Nucleoid-associated protein LBA0378 poses the problem of holding on to a greasy, flexible surface. The site is built mostly from helices, where methionines and leucines lie among polar side chains, so a binder has to cover nonpolar groups while leaving their polar neighbours a partner or access to water.

Target sequence: MSRRPNFGGMGMGGMNMQQMMKQAKKLQAQMAEEQENITAQEFVGKSADDLVVATFSGDRKLKDIKIDKDTIDPDDPDMLQDLIIDAVNKGLSQIDEATQASLGKYTKGLM

Starting design, a 68-residue minibinder with three helices: SLSPPEQAVVVTAVIQNLRYGGSEAELRAMIRRYSRAQGKSDATAEELFRMAAELLRMLREDQRRRNQ

Structure prediction before any mutation:
């Protein structure tokens, strides 16, 4: 009926989809392996003067936090809070950079 | 049938969508943007999107089976 390519045909449409499925599963497996490698790494975010040091795994889980005792002041909790935020955000940024460096190559061209 | 570059676009768009938890609308937008940049018609972009949506469904089903 229509002169348009008819992907309802079993042979041609099915082969393209099977090829793309194979390619996608291979790419997905490669990206999963690289993500697991990132997850196994540690990423460190440090506030100014290393007063707070936050350690993350690559799956964005906070594993450790070290706080310089000289920043602990019950009368001024806002300074410690700001140092923690700074360290945490820096650690998460390191994960983002590593993830982009490792996995961004697989989706380049669409961004 | 899709050319190898068209297949690569479909595969890459689907994997990007899976990685970032994107909606079907975002998948469609991504494919339309690429297709427009390549000088493809809206009809061609819609065909690529339909294949991408089917591929996405199949990959999600395959993942569900592996997690069992």
């Amino acid at each position: 009926m229509s002169r348009r390519p008819n992907f309802g045909g079993m042979g041609m449409g099915g082969m393209n989809m099977q090829q793309m499925m194979k390619q996608a599963k291979k790419l997905q497996a490669q990206m999963a392996e690289e993500q697991e490698n990132i997850t196994a790494q540690e990423f460190v975010g440090k506030s100014a003067d290393d007063l707070v040091v936050a350690t993350f795994s690559g799956d964005r889980k906070l594993k450790d936090i070290k706080i310089d005792k000289d920043t602990i002041d019950p009368d001024d909790p806002d300074m410690l809070q700001d140092l923690i935020i700074d360290a945490v955000n820096k650690g998460l940024s390191q994960i983002d950079e590593a993830t982009q460096a490792s996995l961004g190559k697989y989706t380049k061209g669409l961004m | 049938s899709l050319s190898p570059p068209e297949q690569a676009v479909v595969v890459t768009a689907v994997i990007q969508n899976l990685r970032y938890g994107g909606s079907e609308a975002e998948l469609r937008a991504m494919i339309r943007r690429y297709s427009r940049a390549q000088g493809k018609s809206d009809a061609t972009a819609e065909e690529l999107f339909r294949m991408a949506a089917e591929l996405l469904r199949m990959l999600r089903e395959d993942q569900r089976r592996r997690n069992q």

Nothing here was measured: every structure and outcome is a computed prediction. Each step applied script-chosen edits to the current lead, meaning the best design so far. Edited positions always belong to the binder.

The first step changed V to A at position 11 and Q to L at position 63. In helix 1, V11 had rested against target M20, Q23 and A24, while Q63 grazed target Q28. This form was predicted to grip the target less tightly and was dropped. It could not be placed reliably, perhaps because alanine left a hollow in the interface, though the two edits were not separated.

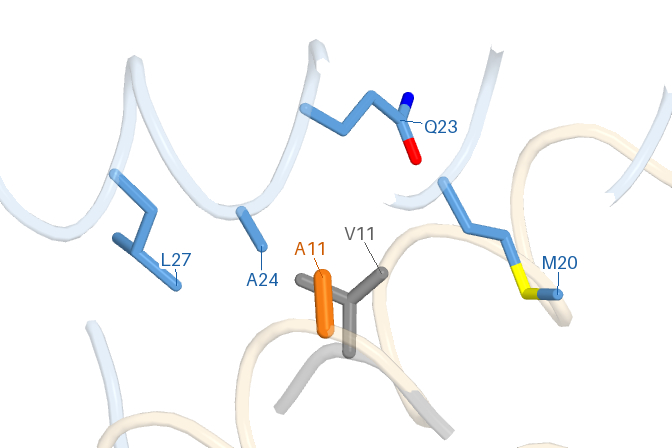
V to A at position 11, with the old side chain gray, the new one orange, and target M20, Q23, A24 and L27 blue. In every panel, a dashed line is a polar contact in that particular model; the text follows the consensus of the predictions, so the two can differ.

Next came Q to H at position 7 and L to Q at position 59. Q7 had hydrogen-bonded to target N16 and touched M20; L59, in helix 3, had covered target M21 and A24. The variant was predicted to engage the target far less strongly than the current lead and was discarded. No dependable pose emerged. A polar amide on a nonpolar patch, a disturbed hydrogen bond, or both could have been responsible.

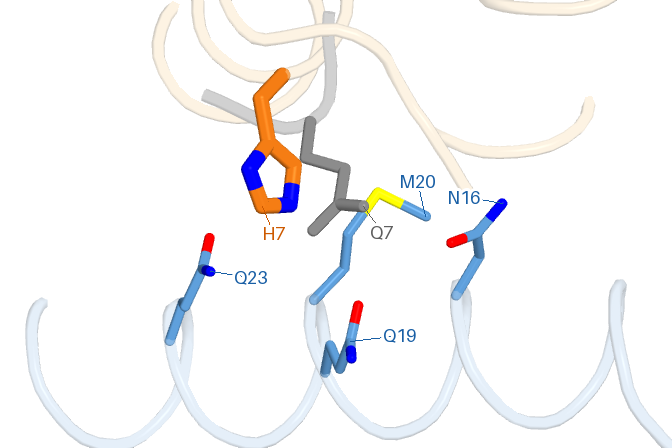
Q to H at position 7, overlaid on the earlier design's pose, with target N16, Q19, M20 and Q23.

Step three made L to F at position 2, a loop residue lying on target M20, and R to W at position 19, which met target L103. Against the current lead, the pair likely tied on binding and was not kept. F2 only brushed target N16, while W19 lay against target M31, Q35 and T99. Gains and losses in packing may have cancelled.

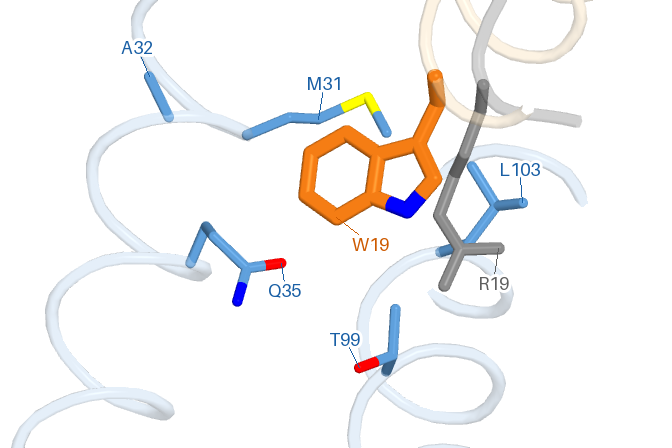
R to W at position 19, with target M31, Q35, T99 and L103.

Step four combined L to I at position 2, Q to R at position 7 and R to W at position 66. L2 and Q7 had shared target M20, and R66 had sat near the like charge of target K25. Modelling suggested that the binder retained its affinity, and the current lead stood. I2 and R7 still touched M20, the hydrogen bond to target N16 disappeared, and W66 found no steady partner. That bond therefore looked dispensable, unless relief of the charge repulsion masked its loss.

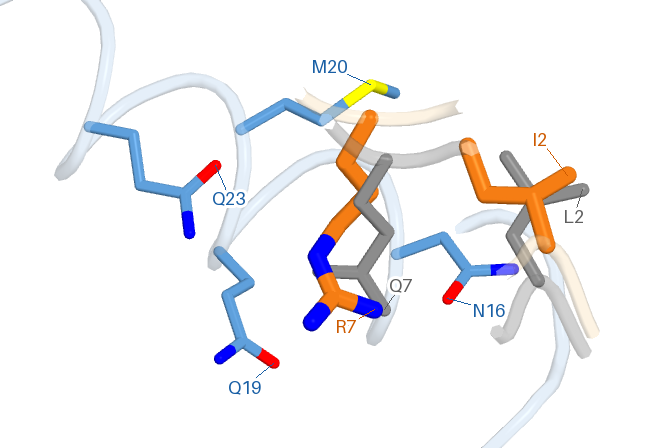
Q to R at position 7 and L to I at position 2, with target N16, Q19, M20 and Q23.

Step five edited helix 3: E to Q at position 47, M to H at position 51 and D to L at position 62. E47 had no steady contact, M51 touched target M17 and M20, and D62 touched target M21 and formed a salt bridge with K25. The complex was expected to form less readily, so the edits were dropped. With no reliable pose, losing the salt bridge and putting a polar ring among methionines were only plausible causes.

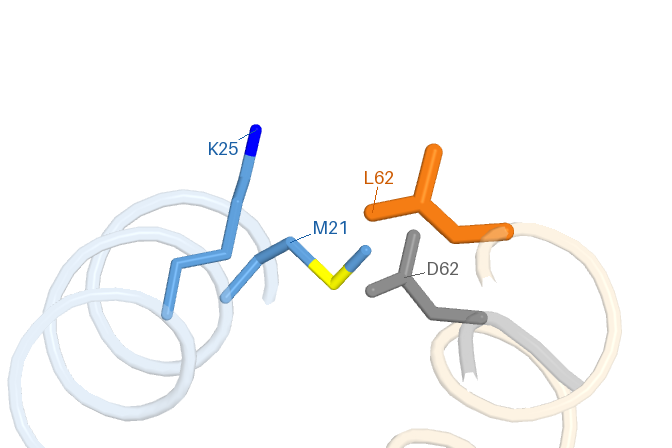
D to L at position 62, with target M21 and K25.

Step six made I to V at position 15, which contacted target A24, L27 and M31, and M to I at position 51, which contacted target M17 and M20. This form was predicted to grip more tightly and became the current lead. V15 kept A24 and L27 and exchanged M31 for target Q28, while I51 only skimmed its methionines. Binder Q7 lost its hydrogen bond, and binder T12 left target T107. More compact side chains may have let the helices settle better, but the contacts did not explain the gain.

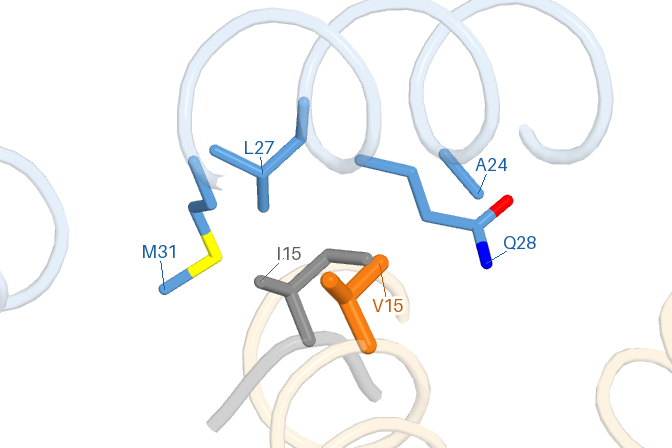
I to V at position 15, with target A24, L27, Q28 and M31.

Step seven paired L to F at position 2 with P to R at position 5. L2 had leaned on target M20, and P5 had grazed target L110. In the model, the variant engaged the target about as strongly as the current lead, which stayed. F2 reached target M15, and R5 hydrogen-bonded to the backbone of target G109. These contacts may have been too peripheral to add much.

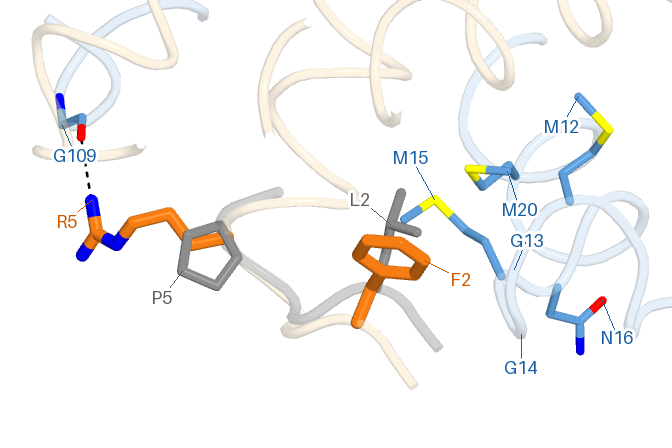
L to F at position 2 and P to R at position 5, with target M15, M20 and G109.

Step eight made Q to I at position 16, which lay against target L103, and A to K at position 53, which had no steady contact. The pair likely won on binding against the current lead and was carried forward. I16 stayed on L103, binder V15 gained target M31, and K53 remained unengaged. A nonpolar side chain facing leucine was the likelier cause, although an indirect effect of K53 could not be excluded.

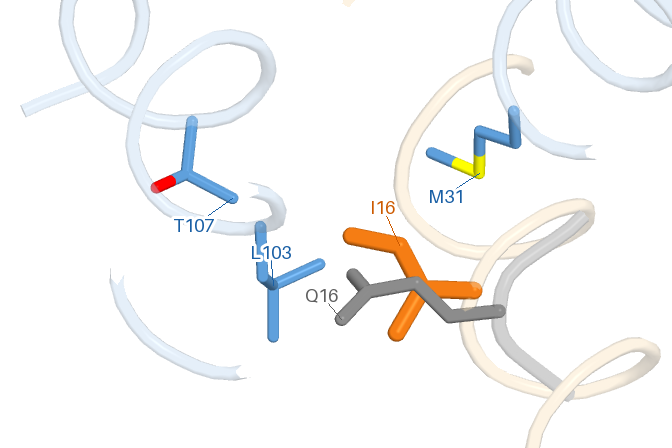
Q to I at position 16, with target M31, L103 and T107.

Step nine tried R to N at position 19, by then resting on target M31, and A to R at position 37, which touched target M111 from helix 2. Modelling suggested that the binder lost affinity, and neither edit was kept. N19 scarcely reached target Q28 and M31; R37 held M111, but binder Y34 lost it. Asparagine may have been too short, or the new arginine may have crowded its neighbour.

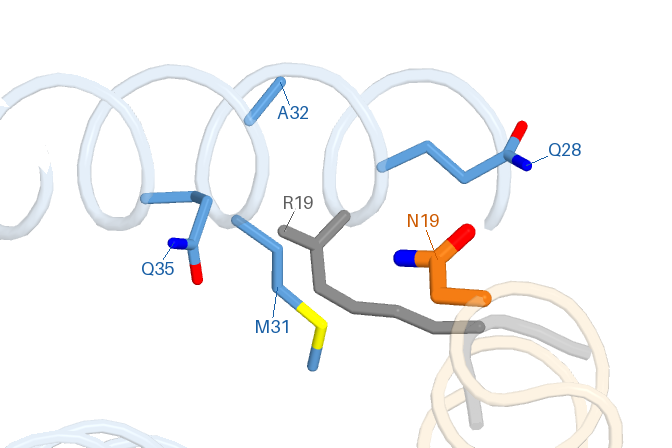
R to N at position 19, with target Q28, M31, A32 and Q35.

Step ten changed I to A at position 16 and L to R at position 18. I16 had covered target L103, and L18 had brushed target Q28. The complex was predicted to form less readily, leaving the current lead in place. R18 hydrogen-bonded to Q28, but A16 hardly met L103 and binder V15 lost target M31. The new bond apparently did not repay the lost nonpolar packing.

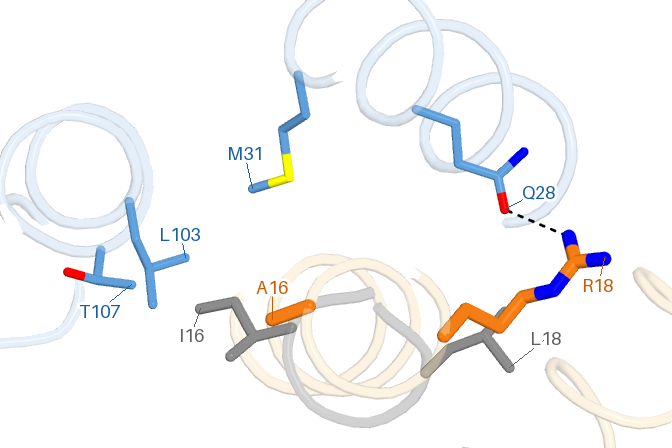
I to A at position 16 and L to R at position 18, with target Q28, M31 and L103.

Step eleven made L to F at position 18, at the edge of target Q28, and L to V at position 59, on target M21 and A24. This form was computed to grip about as tightly and was not adopted. F18 still only grazed Q28, and V59 kept M21 alone. Position 59 seemed to tolerate a smaller nonpolar residue, unless F18 offset a cost.

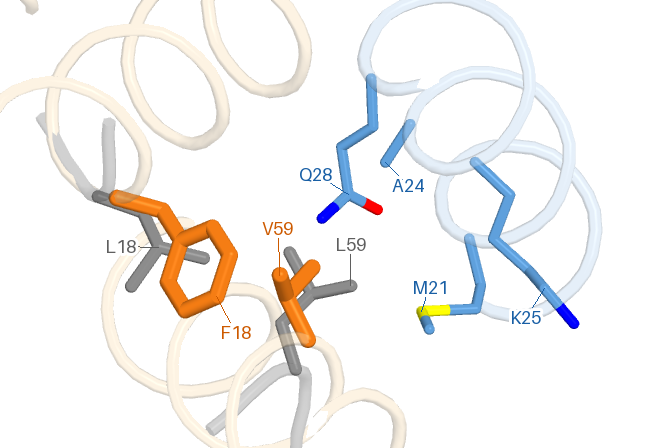
L to V at position 59 and L to F at position 18, with target M21, A24, K25 and Q28.

Step twelve brought Y to I at position 34, which spanned target L110 and M111, and E to R at position 54, which touched target M17. Predicted engagement was about as strong as that of the current lead, which was retained. Both new residues kept those partners, suggesting that hydrocarbon contact mattered more here than an aromatic ring or a particular charge.

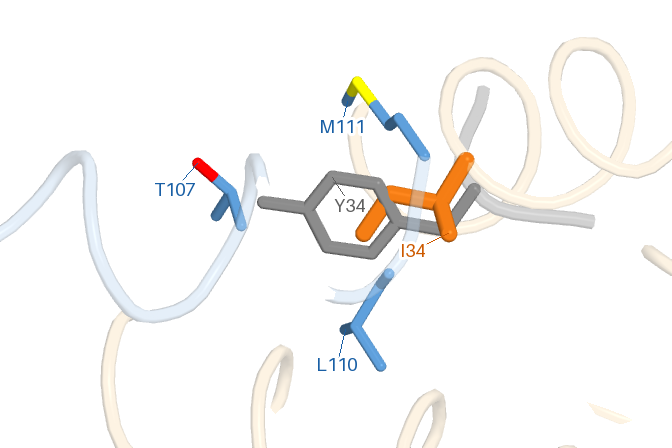
Y to I at position 34, with target T107, L110 and M111.

Step thirteen combined S to G at position 1, A to L at position 8 and Y to R at position 34. S1 had no steady partner, A8 skimmed target L110, and Y34 covered L110 and M111. The set likely lost on binding and was dropped. G1 brushed target M10, G11 and N16, and L8 settled on L110, but R34 kept only L110 and binder V15 lost target M31. A charge beside the target's nonpolar end may have hurt, as may the added bulk at position 8.

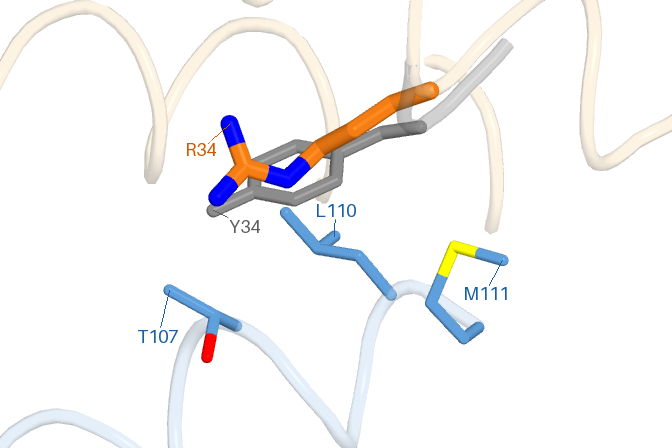
Y to R at position 34, with target T107, L110 and M111.

Step fourteen made L to F at position 18, Y to Q at position 20 and R to A at position 36. L18 had lightly touched target Q28, Y20 had grazed target T99 and L103, and R36 had no steady contact. Modelling suggested that the binder gained affinity, and this became the current lead. F18 now lay against Q28, while Q20 and A36 were unengaged. Binder R19 gained target A32 and binder D62 packed against target K25, though binder L59 left target A24. The ring may have helped, but it had also featured in the tie at step eleven, so the credit belonged to the combination.

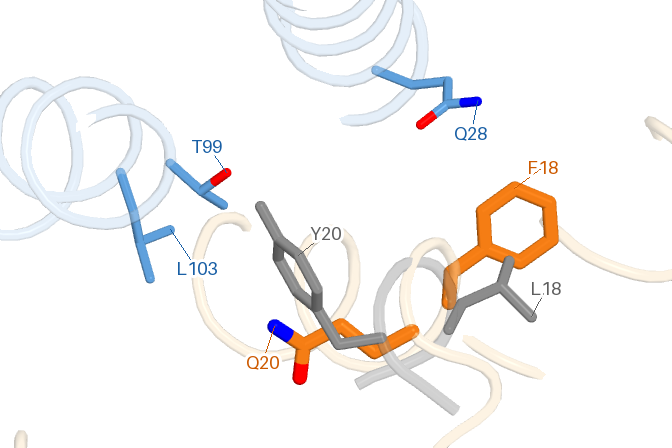
L to F at position 18 and Y to Q at position 20, with target Q28, T99 and L103.

Step fifteen tried E to K at position 6, A to P at position 8 and Y to H at position 34. E6 had no steady partner, A8 grazed target L110, and Y34 rested on L110 and M111. The complex was expected to form far less readily, and the variant was discarded. It had no trustworthy pose. Proline may have disrupted helix 1, and histidine may have been too polar for this patch.

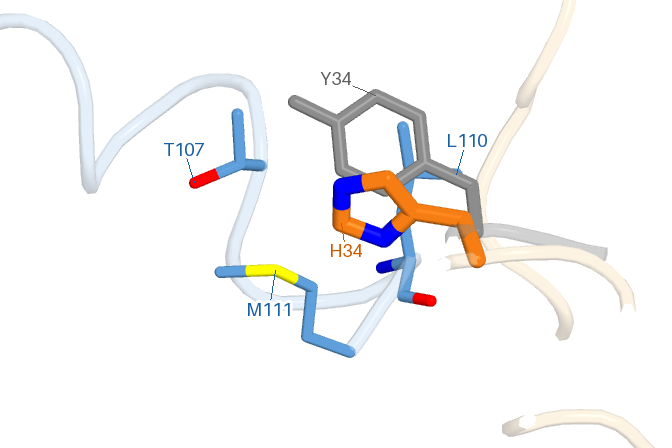
Y to H at position 34, overlaid on the earlier design's pose, with target T107, L110 and M111.

Step sixteen made A to G at position 37, which touched target M111, and D to E at position 42, which had no lasting contact. The predicted grip was about as tight, and the current lead stood. G37 only skimmed target L110 and M111, while binder Q38 hydrogen-bonded to the backbone of target G109 and L110, possibly compensating for the missing methyl group.

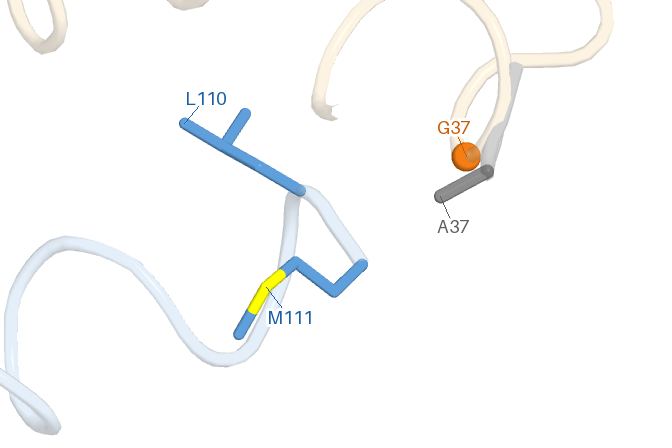
A to G at position 37, with target L110 and M111.

Step seventeen changed V to I at position 15, I to Q at position 16 and K to A at position 53. V15 had contacted target A24, L27, Q28 and M31, I16 had bridged target M31 and L103, and K53 had no steady partner. The variant was predicted to engage far less strongly than the current lead and was rejected. Neither I15 nor Q16 held M31, Q16 merely brushed target L103 and T107, and binder R19 lost target A32. Restoring these starting residues together supported the importance of positions 15 and 16 without isolating either.

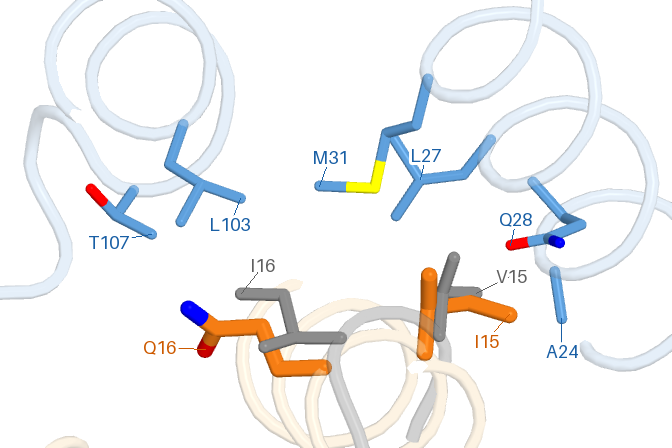
V to I at position 15 and I to Q at position 16, with target A24, L27, M31 and L103.

The best design was the one from step fourteen, with a confidently modelled interface and far better predicted binding than the start. It carried V15 and I51 from step six, I16 and K53 from step eight, and F18, Q20 and A36 from step fourteen.

Its sequence: SLSPPEQAVVVTAVVINFRQGGSEAELRAMIRRYSAAQGKSDATAEELFRIAKELLRMLREDQRRRNQ

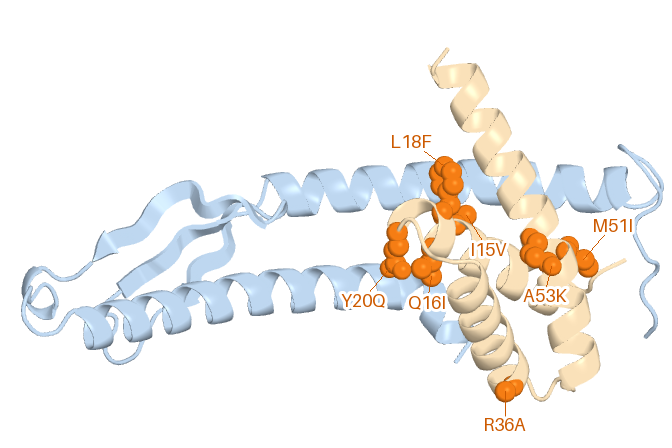
The whole final complex, with the target pale blue, the binder pale orange and side chains that differ from the start as orange spheres.

The predictions favored a largely nonpolar, closely fitted face on binder helix 1: valine at position 11 against target M20, Q23 and A24, valine at 15 against target A24, L27, Q28 and M31, and isoleucine at 16 between target M31 and L103. Beside these, binder F18 rested on Q28, and the long side chain of binder R19 lay along target M31 and A32 while hydrogen-bonding to Q28. In helix 3, binder L55, M58 and L59 covered the patch formed by target M17, M20 and M21, with an acid at position 62 facing target K25. In helix 2, tyrosine or isoleucine at position 34 suited target L110 and M111.

The predictions disfavored variants with alanine at binder position 11 or 16, a short polar residue at 19, polar replacements at 16, 34, 51 or 59, proline at 8, or leucine in place of the acid at 62. Because every step combined edits, each of these warnings is an inference. New hydrogen bonds at the rim never came with a predicted gain, so the modelling pointed first to the fit around the target's methionines and leucines.